The target is a carrier domain-containing protein from Magnetococcaceae.

Target sequence: MQQATIAAILAEAITELNRQLPAESRLQSQDSETILVGEGGVLDSLSLITLFVAVEEQLQEQLDLSLSLLDAMADEGNMAHFHTLGRLTQWLVEQA

Starting nanobody sequence: QVKLEESGGGLVQAGGSLRLSCAASGSTSSIFSMGWFRQAPGKEREFVADIRIFWGYAYYADSVKGRFTIYRDNYKNTVYLQMNSLKPEDTAVYYCNALDVSSREYYWGQGTQVTVSS

The two are predicted to dock like this:
Amino acid sequence: MQQATIAAILAEAITELNRQLPAESRLQSQDSETILVGEGGVLDSLSLITLFVAVEEQLQEQLDLSLSLLDAMADEGNMAHFHTLGRLTQWLVEQA
Amino acid sequence: QVKLEESGGGLVQAGGSLRLSCAASGSTSSIFSMGWFRQAPGKEREFVADIRIFWGYAYYADSVKGRFTIYRDNYKNTVYLQMNSLKPEDTAVYYCNALDVSSREYYWGQGTQVTVSS
């Protein structure tokens, strides 16, 4: 199921990112309201880029989905899709 | 290549204000964020603030929240750091940086000295 695969890709990428971060900088939750980009988020800019590159690579490898999240984030029309984990998950399912 | 040019540093009394500027030139189309780190003598360089260029969202170190404001110009090639309510512990060399998306590396300016006297 593409939805389950996308959710697993995001969860694994976040888990691996958190291992590289000090405890106070980690994402404290991985539910649909967890903030990724925007006001209230805790990830610094390098962490965001690192996360999204990892997700891009897994989308290509596991789903043959050639999608640049970094380019999509630069588009004003897509900003809301990146706000929370739930929003990004739903948007990615729609792209697949 | 991205080149960064800082300005606006100087000497100010505690409680005063300064505004730093940083202009980016060169291959700037892949810059994700621009911002500032600072380094006091004998200490490690520490994060101060950055702004995610396309979104305009700012992120601050806890030590400067409520006192410093980072913002960008209309072309997204210049960022400013407004520093209010300055304290002697804000004394440092302030380095502009830019985070490049494709290389995932920081580019650094030469630094500008900020000195806050008591």
């Amino acid at each position: 199921m593409q939805q389950a695969t996308i959710a697993a890709i995001l969860a694994e990428a976040i888990t691996e990112l958190n291992r590289q971060l000090p405890a106070e900088s980690r994402l404290q939750s991985q539910d649909s309201e967890t903030i990724l980009v925007g006001e209230g988020g805790v990830l610094d800019s390098l962490s965001l880029i690192t996360l999204f590159v990892a997700v891009e690579e897994q989308l290509q490898e596991q789903l043959d989905l050639s999608l640049s999240l970094l380019d999509a984030m630069a588009d004003e029309g897509n900003m809301a899709h990146f706000h929370t984990l739930g929003r990004l998950t739903q948007w990615l399912v729609e792209q697949a | 290549q991205v080149k960064l040019e800082e300005s606006g540093g100087g000497l100010v009394q505690a409680g005063g204000s300064l505004r730093l500027s940083c202009a980016a030139s060169g291959s700037t189309s892949s810059i994700f964020s621009m911002g500032w780190f600072r380094q006091a003598p004998g200490k490690e360089r520490e994060f101060v603030a950055d702004i995610r260029i396309f979104w305009g969202y700012a992120y601050y170190a806890d030590s400067v929240k409520g006192r410093f404001t980072i913002y960008r110009d209309n072309y997204k090639n210049t960022v400013y750091l407004q520093m209010n309510s300055l304290k002697p512990e804000d004394t440092a060399v302030y380095y502009c940086n830019a985070l490049d998306v494709s290389s995932r590396e920081y580019y650094w300016g030469q630094g500008t000295q900020v000195t806050v006297s008591s």

All structures and binding outcomes here are computed predictions, not measurements.

The starting binder is the first parent, and its pose is too uncertain to assign contacts to R104 in CDR3. What is the expected effect of R104T? Probably diminished binding. The shorter, uncharged threonine also leaves the pose unsettled, so contacts cannot explain the decline. The parent stays.

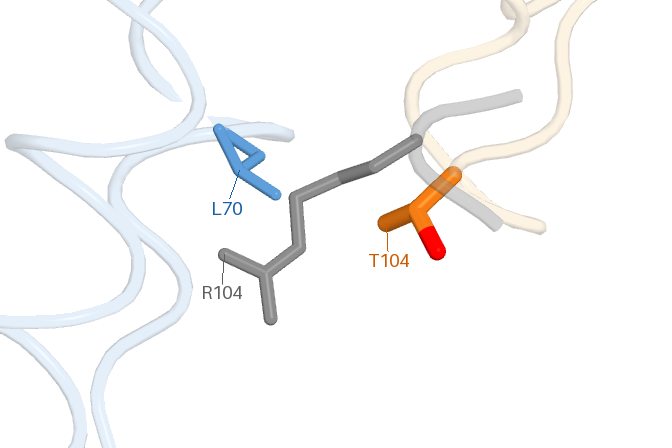
R104T near target L70, with the old binder laid onto the new pose, the old side chain gray, the new one orange and the target blue. Only one of the repeated predictions is pictured each time, with dashes for its possible hydrogen bonds; only those that persist from model to model count as bonds in the text.

Binder L99, also in CDR3, likewise has no reliable contacts. Should we worry that L99V might wreck binding? No, it seems to leave predicted binding alone. Trimming this hydrophobic side chain does not settle the pose, and the candidate is set aside.

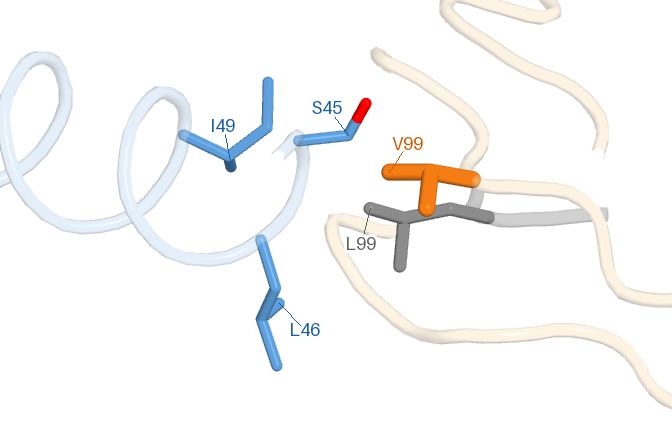
L99V beside target S45, L46 and I49.

Neither R52 in the binder's CDR2 nor V101 in its CDR3 has a dependable partner. Does R52F/V101M hurt or help? It is predicted to help, and becomes the parent. A credible pose emerges, with F52 against target V37, S45 and L48, and M101 grazing target I49 and L70. An aromatic ring plausibly suits this largely nonpolar patch better than a charge, though neither replacement can be credited alone.

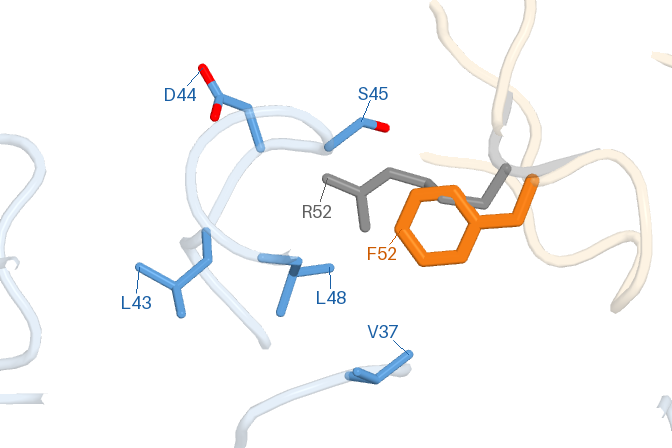
R52F among target V37, L43, D44, S45 and L48.

Binder L99 now rests on the target's helical S45, L46 and I49. Hypothetically, would L99S give a worse binder or a better one? Far worse, in the prediction, so the parent is kept. The binder can no longer be placed reliably, which suggests that this parent needs nonpolar cover on the helix that a small, polar serine cannot supply.

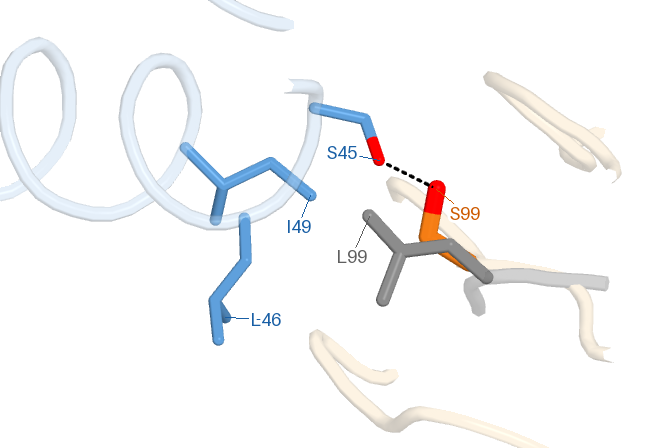
L99S next to target S45, L46 and I49.

Binder R104 lies against target I49. Is it true that R104I would leave binding unaffected? Yes, predicted binding is essentially unaffected, and the parent stays. Isoleucine keeps the I49 contact, so a hydrocarbon surface may be enough here. Elsewhere, binder Y57 leaves target M79 and binder K76 loses its salt bridge to target E76, at no evident net cost.

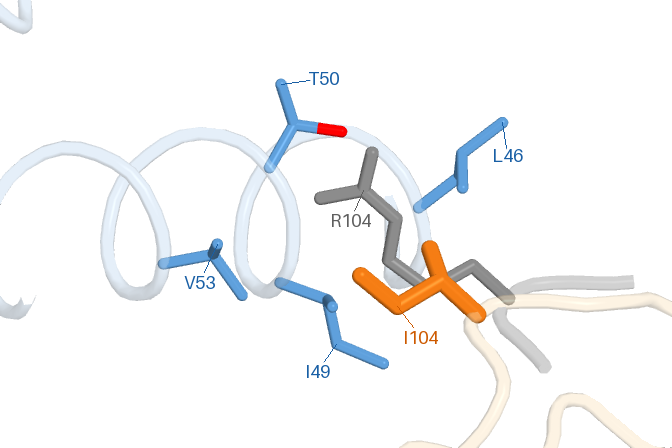
R104I with target L46, I49, T50 and V53.

In CDR2, binder F54 leans on target A74. What should we expect from F54L? Probably weaker binding, and the candidate is dropped. Its pose becomes uncertain. Leucine is still hydrophobic, so the size or flat shape of the ring may be what matters.

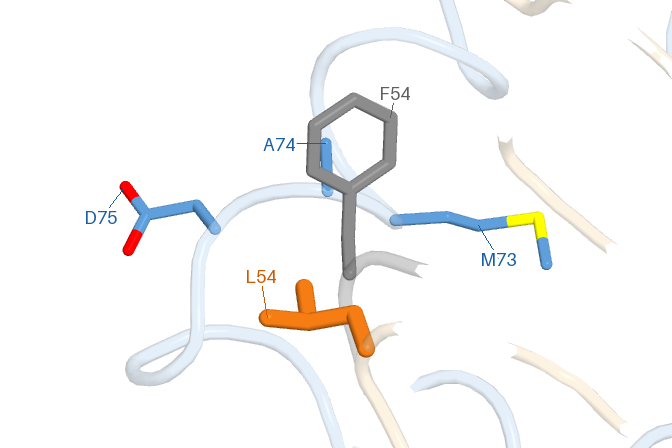
F54L near target M73, A74 and D75.

Binder S102, in CDR3, makes no lasting contact with the target. Is there reason to fear S102R? No, it should enhance predicted binding, and it is carried forward. Arginine finds no steady partner either, and the salt bridge from binder K76 to target E76 disappears. The contacts do not explain the gain, although general attraction to this acidic target is possible.

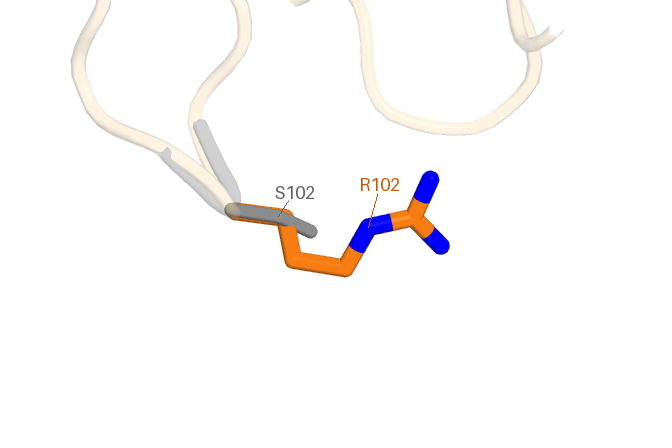
S102R, with no target residue close enough to be drawn.

Binder Y59, in CDR2, hydrogen-bonds to the backbone of target G38. Does Y59L help or hurt? It helps modelled binding and gives a new parent. The pose shifts, and leucine settles on target loop residues V42, L43 and D44. Binder framework residues F37 and F47 reach target L46 and D44, respectively. Meanwhile, binder F32 leaves target S45 and I49, binder S33 loses its hydrogen bond to S45, and binder D50 nears the like-charged D44. The new packing presumably outweighs these costs.

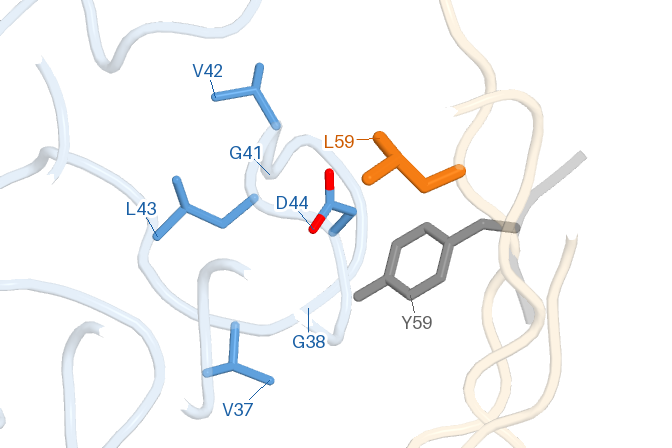
Y59L alongside target V37, G38, V42, L43 and D44.

Binder F52 covers target D44, S45 and L48, while Y57, also in CDR2, lies on target V37 and G38 and hydrogen-bonds to the G38 backbone. Would F52Y/Y57H make the binder better or worse? Much worse, by prediction, and it is not kept. Y52 holds S45 and L48 but loses D44, while H57 keeps the hydrogen bond and trades V37 for target E39. The recent framework contacts vanish as binder F32 and S33 regain their old ones. The pair may undo the favorable shift, but either replacement could be responsible.

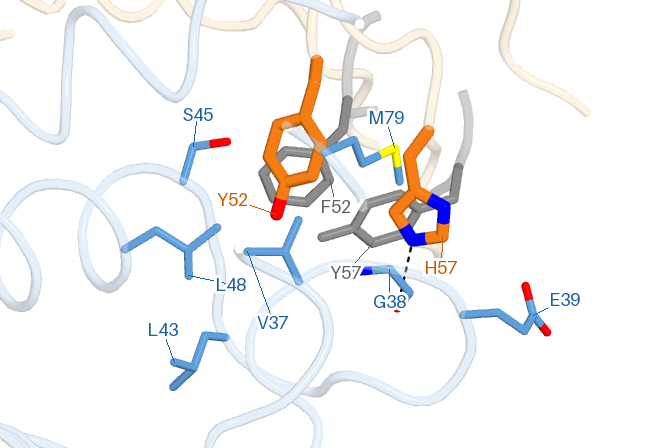
F52Y/Y57H amid target V37, G38, E39, S45 and L48.

In CDR2, binder W55 spans target V37, G38, M79 and F82 and hydrogen-bonds to the backbone of target M73. Would W55E leave binding as it is? No, binding is predicted to drop sharply, so the parent stands. Glutamate only brushes M79, and binder F37 and F54 lose their hold on target L46 and A74. A short, polar side chain probably cannot fill the hydrophobic space that tryptophan occupies.

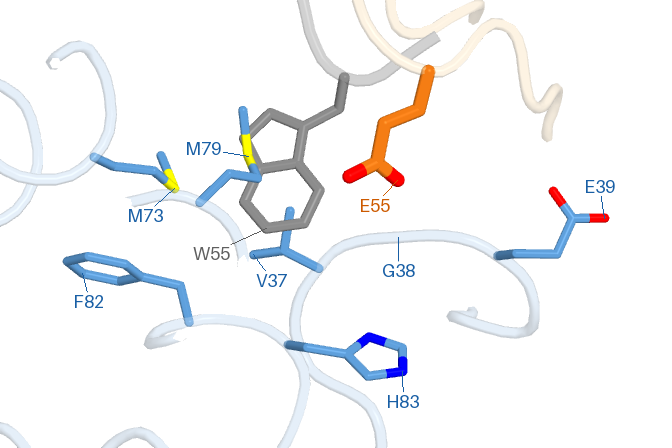
W55E among target V37, G38, M73, M79 and F82.

Binder Y57 sits on target V37 and G38, with its backbone hydrogen bond, and binder L59 on target V42, L43 and D44. What is the likely result of Y57D/L59P? Greatly diminished predicted binding, and the candidate is discarded. No dependable pose remains. Aspartate may be repelled by the acidic target loop, and proline may distort the binder's backbone, but their effects cannot be separated.

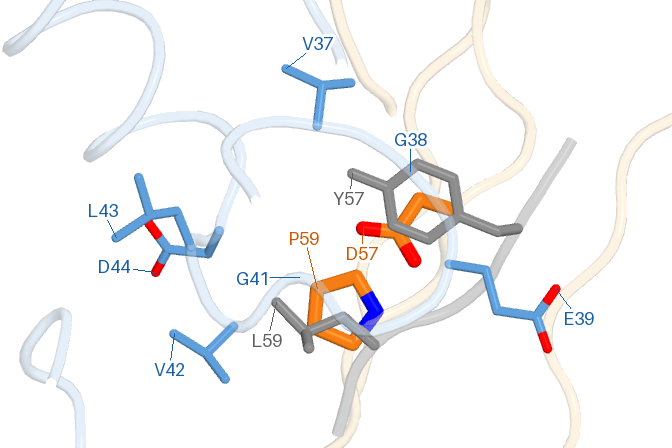
Y57D/L59P along target V37, G38, E39, V42, L43 and D44.

Binder F32, in CDR1, now presses on target M73. Should we be concerned about F32D? No, binding is expected to improve, and this becomes the parent. Aspartate merely skims target A74, but binder R102 now lies against A74 and hydrogen-bonds to its backbone. Binder W55 loses contact with target G38, and binder R104 its hydrogen bond to target S68. The benefit may be indirect, with the smaller, acidic residue helping to position R102.

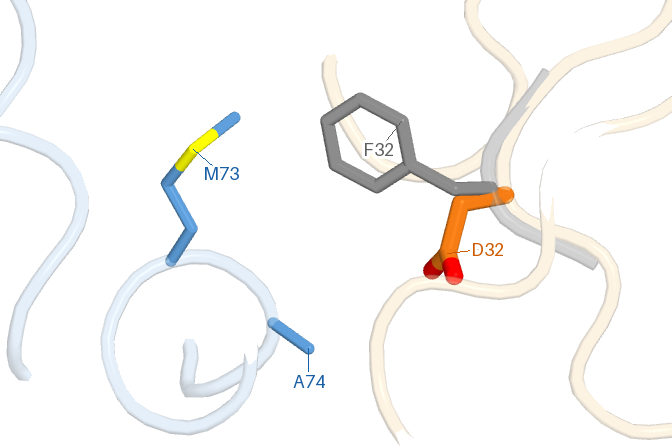
F32D beside target M73 and A74.

Given that binder R102 both touches and hydrogen-bonds to target A74, is it true that R102K would make no difference? Yes, computed binding is about the same, and arginine stays. Lysine keeps the packing without the hydrogen bond, suggesting that a long, positive side chain matters more than that bond.

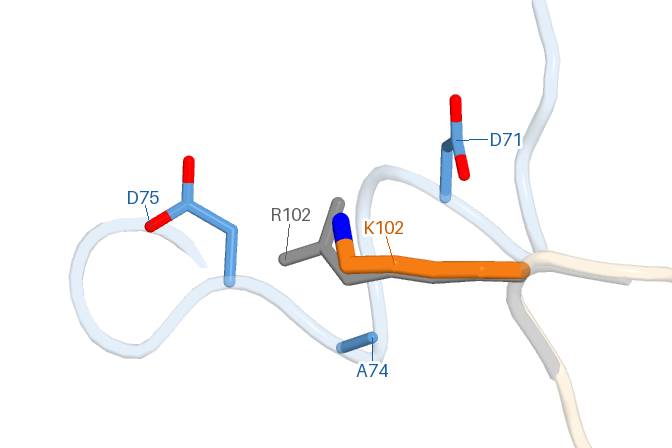
R102K near target D71, A74 and D75.

In CDR3, binder N97 grazes target S45, and binder L99 rests on target S45 and I49. Does N97T/L99S hurt or help? It helps in the prediction, and both replacements are carried forward. T97 has no steady contact, and S99 only lightly meets S45 and I49. However, binder M101 gains packing on target S45 and L48, and binder S33 hydrogen-bonds to S45 as binder Y106 stops doing so. Smaller side chains may let these neighbors cover the helix. L99S alone is very costly in an earlier parent, so the difference could lie in N97T or in the intervening replacements.

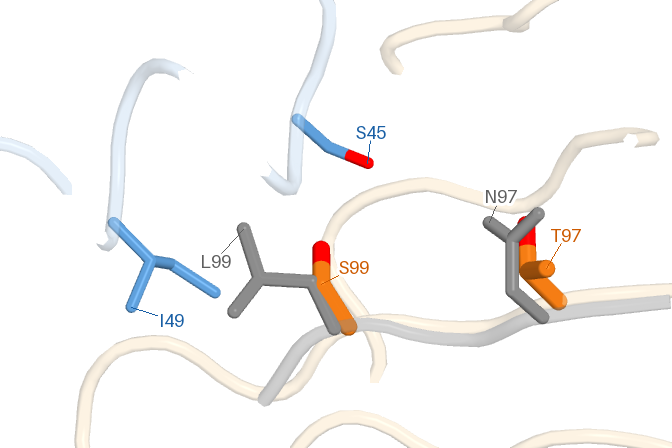
N97T/L99S next to target S45 and I49.

Binder R102 now lies along target D71 and A74, still hydrogen-bonded to the A74 backbone. With R102Y, would the nanobody hold its target more tightly or less? Far less tightly, as modelled, and the parent is retained. The pose becomes unreliable. Since lysine is tolerated, this spot near target D71 and D75 probably prefers a flexible positive side chain to a bulky neutral ring.

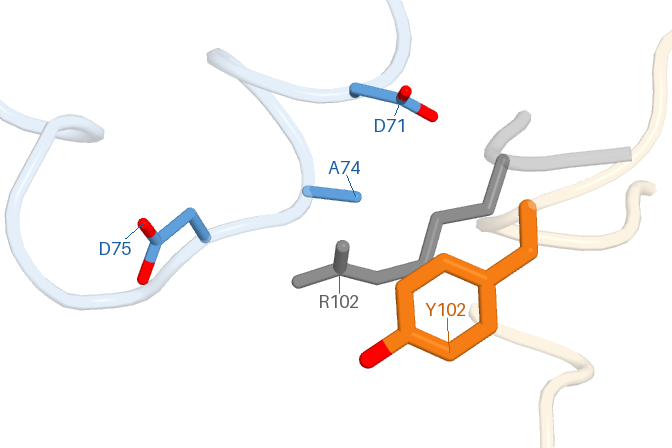
R102Y near target D71, A74 and D75, with the candidate laid onto the parent's pose.

Binder W55 contacts target V37, M73 and M79, while binder Y57 covers target V37, G38 and E39 and hydrogen-bonds to the G38 backbone. Is binding indifferent to W55S/Y57N? No, it is predicted to fall steeply, and the candidate is dropped. S55 has no lasting partner, and N57 scarcely reaches G38 and E39. Binder F52 also leaves target D44, and binder R102 loses its hydrogen bond to target A74. Small polar groups apparently cannot replace the surface of the two rings.

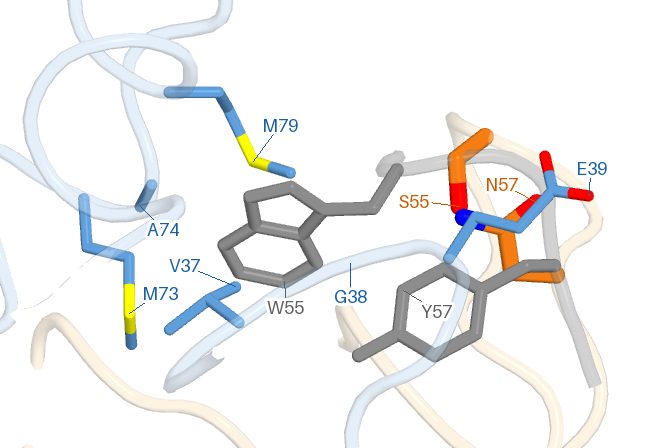
W55S/Y57N with target V37, G38, E39, M73 and M79.

Binder F52 sits on target D44, S45 and L48, and binder R102 on target D71 and A74, with its backbone hydrogen bond. What outcome is expected for F52E/R102H? Probably much weaker binding, so the parent stays. The candidate has no trustworthy pose. Glutamate would put negative charge near D44, and histidine would give up most of arginine's positive charge, so either could contribute.

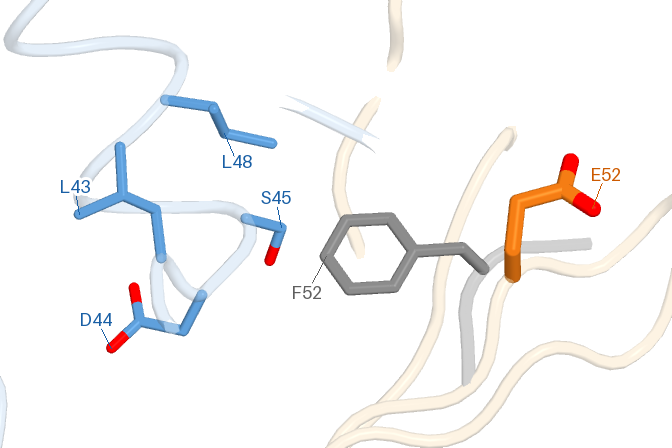
F52E near target L43, D44, S45 and L48, with the candidate laid onto the parent's pose.

The best design overall carries F32D/R52F/Y59L/N97T/L99S/V101M/S102R. It has a confidently modelled interface and is predicted to bind far better than the start.

Its sequence: QVKLEESGGGLVQAGGSLRLSCAASGSTSSIDSMGWFRQAPGKEREFVADIFIFWGYALYADSVKGRFTIYRDNYKNTVYLQMNSLKPEDTAVYYCTASDMRSREYYWGQGTQVTVSS

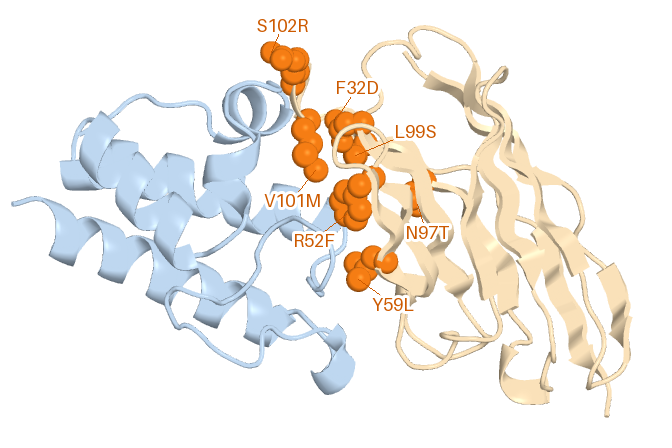
The whole final complex, with the target pale blue, the binder pale orange and the side chains that differ from the start as orange spheres.

The predictions favor a binder whose CDR2 presents large aromatic and hydrophobic side chains: F52 on target D44, S45 and L48, W55 on target V37, M73 and M79, and Y57 along target V37 to E39, with a hydrogen bond to the G38 backbone. They prefer phenylalanine to leucine at binder position 54, and leucine to tyrosine at 59, against target V42 to D44. Binder F37, M101 and Y106 cover the target helix running through S45 to I49, while binder S33 and D50 hydrogen-bond to S45.

Near target D71 and A74, they favor a long, positive residue at binder position 102, along with aspartate over phenylalanine at 32. Binder R104 ends up in a salt bridge with target E56, though isoleucine does as well in an earlier parent. Small residues at binder positions 97 and 99 are supported only as a pair in the later setting.

The predictions argue against stripping the CDR2 rings, especially for acidic or small polar residues, against the F52Y/Y57H and Y57D/L59P pairs, and against tyrosine at binder position 102.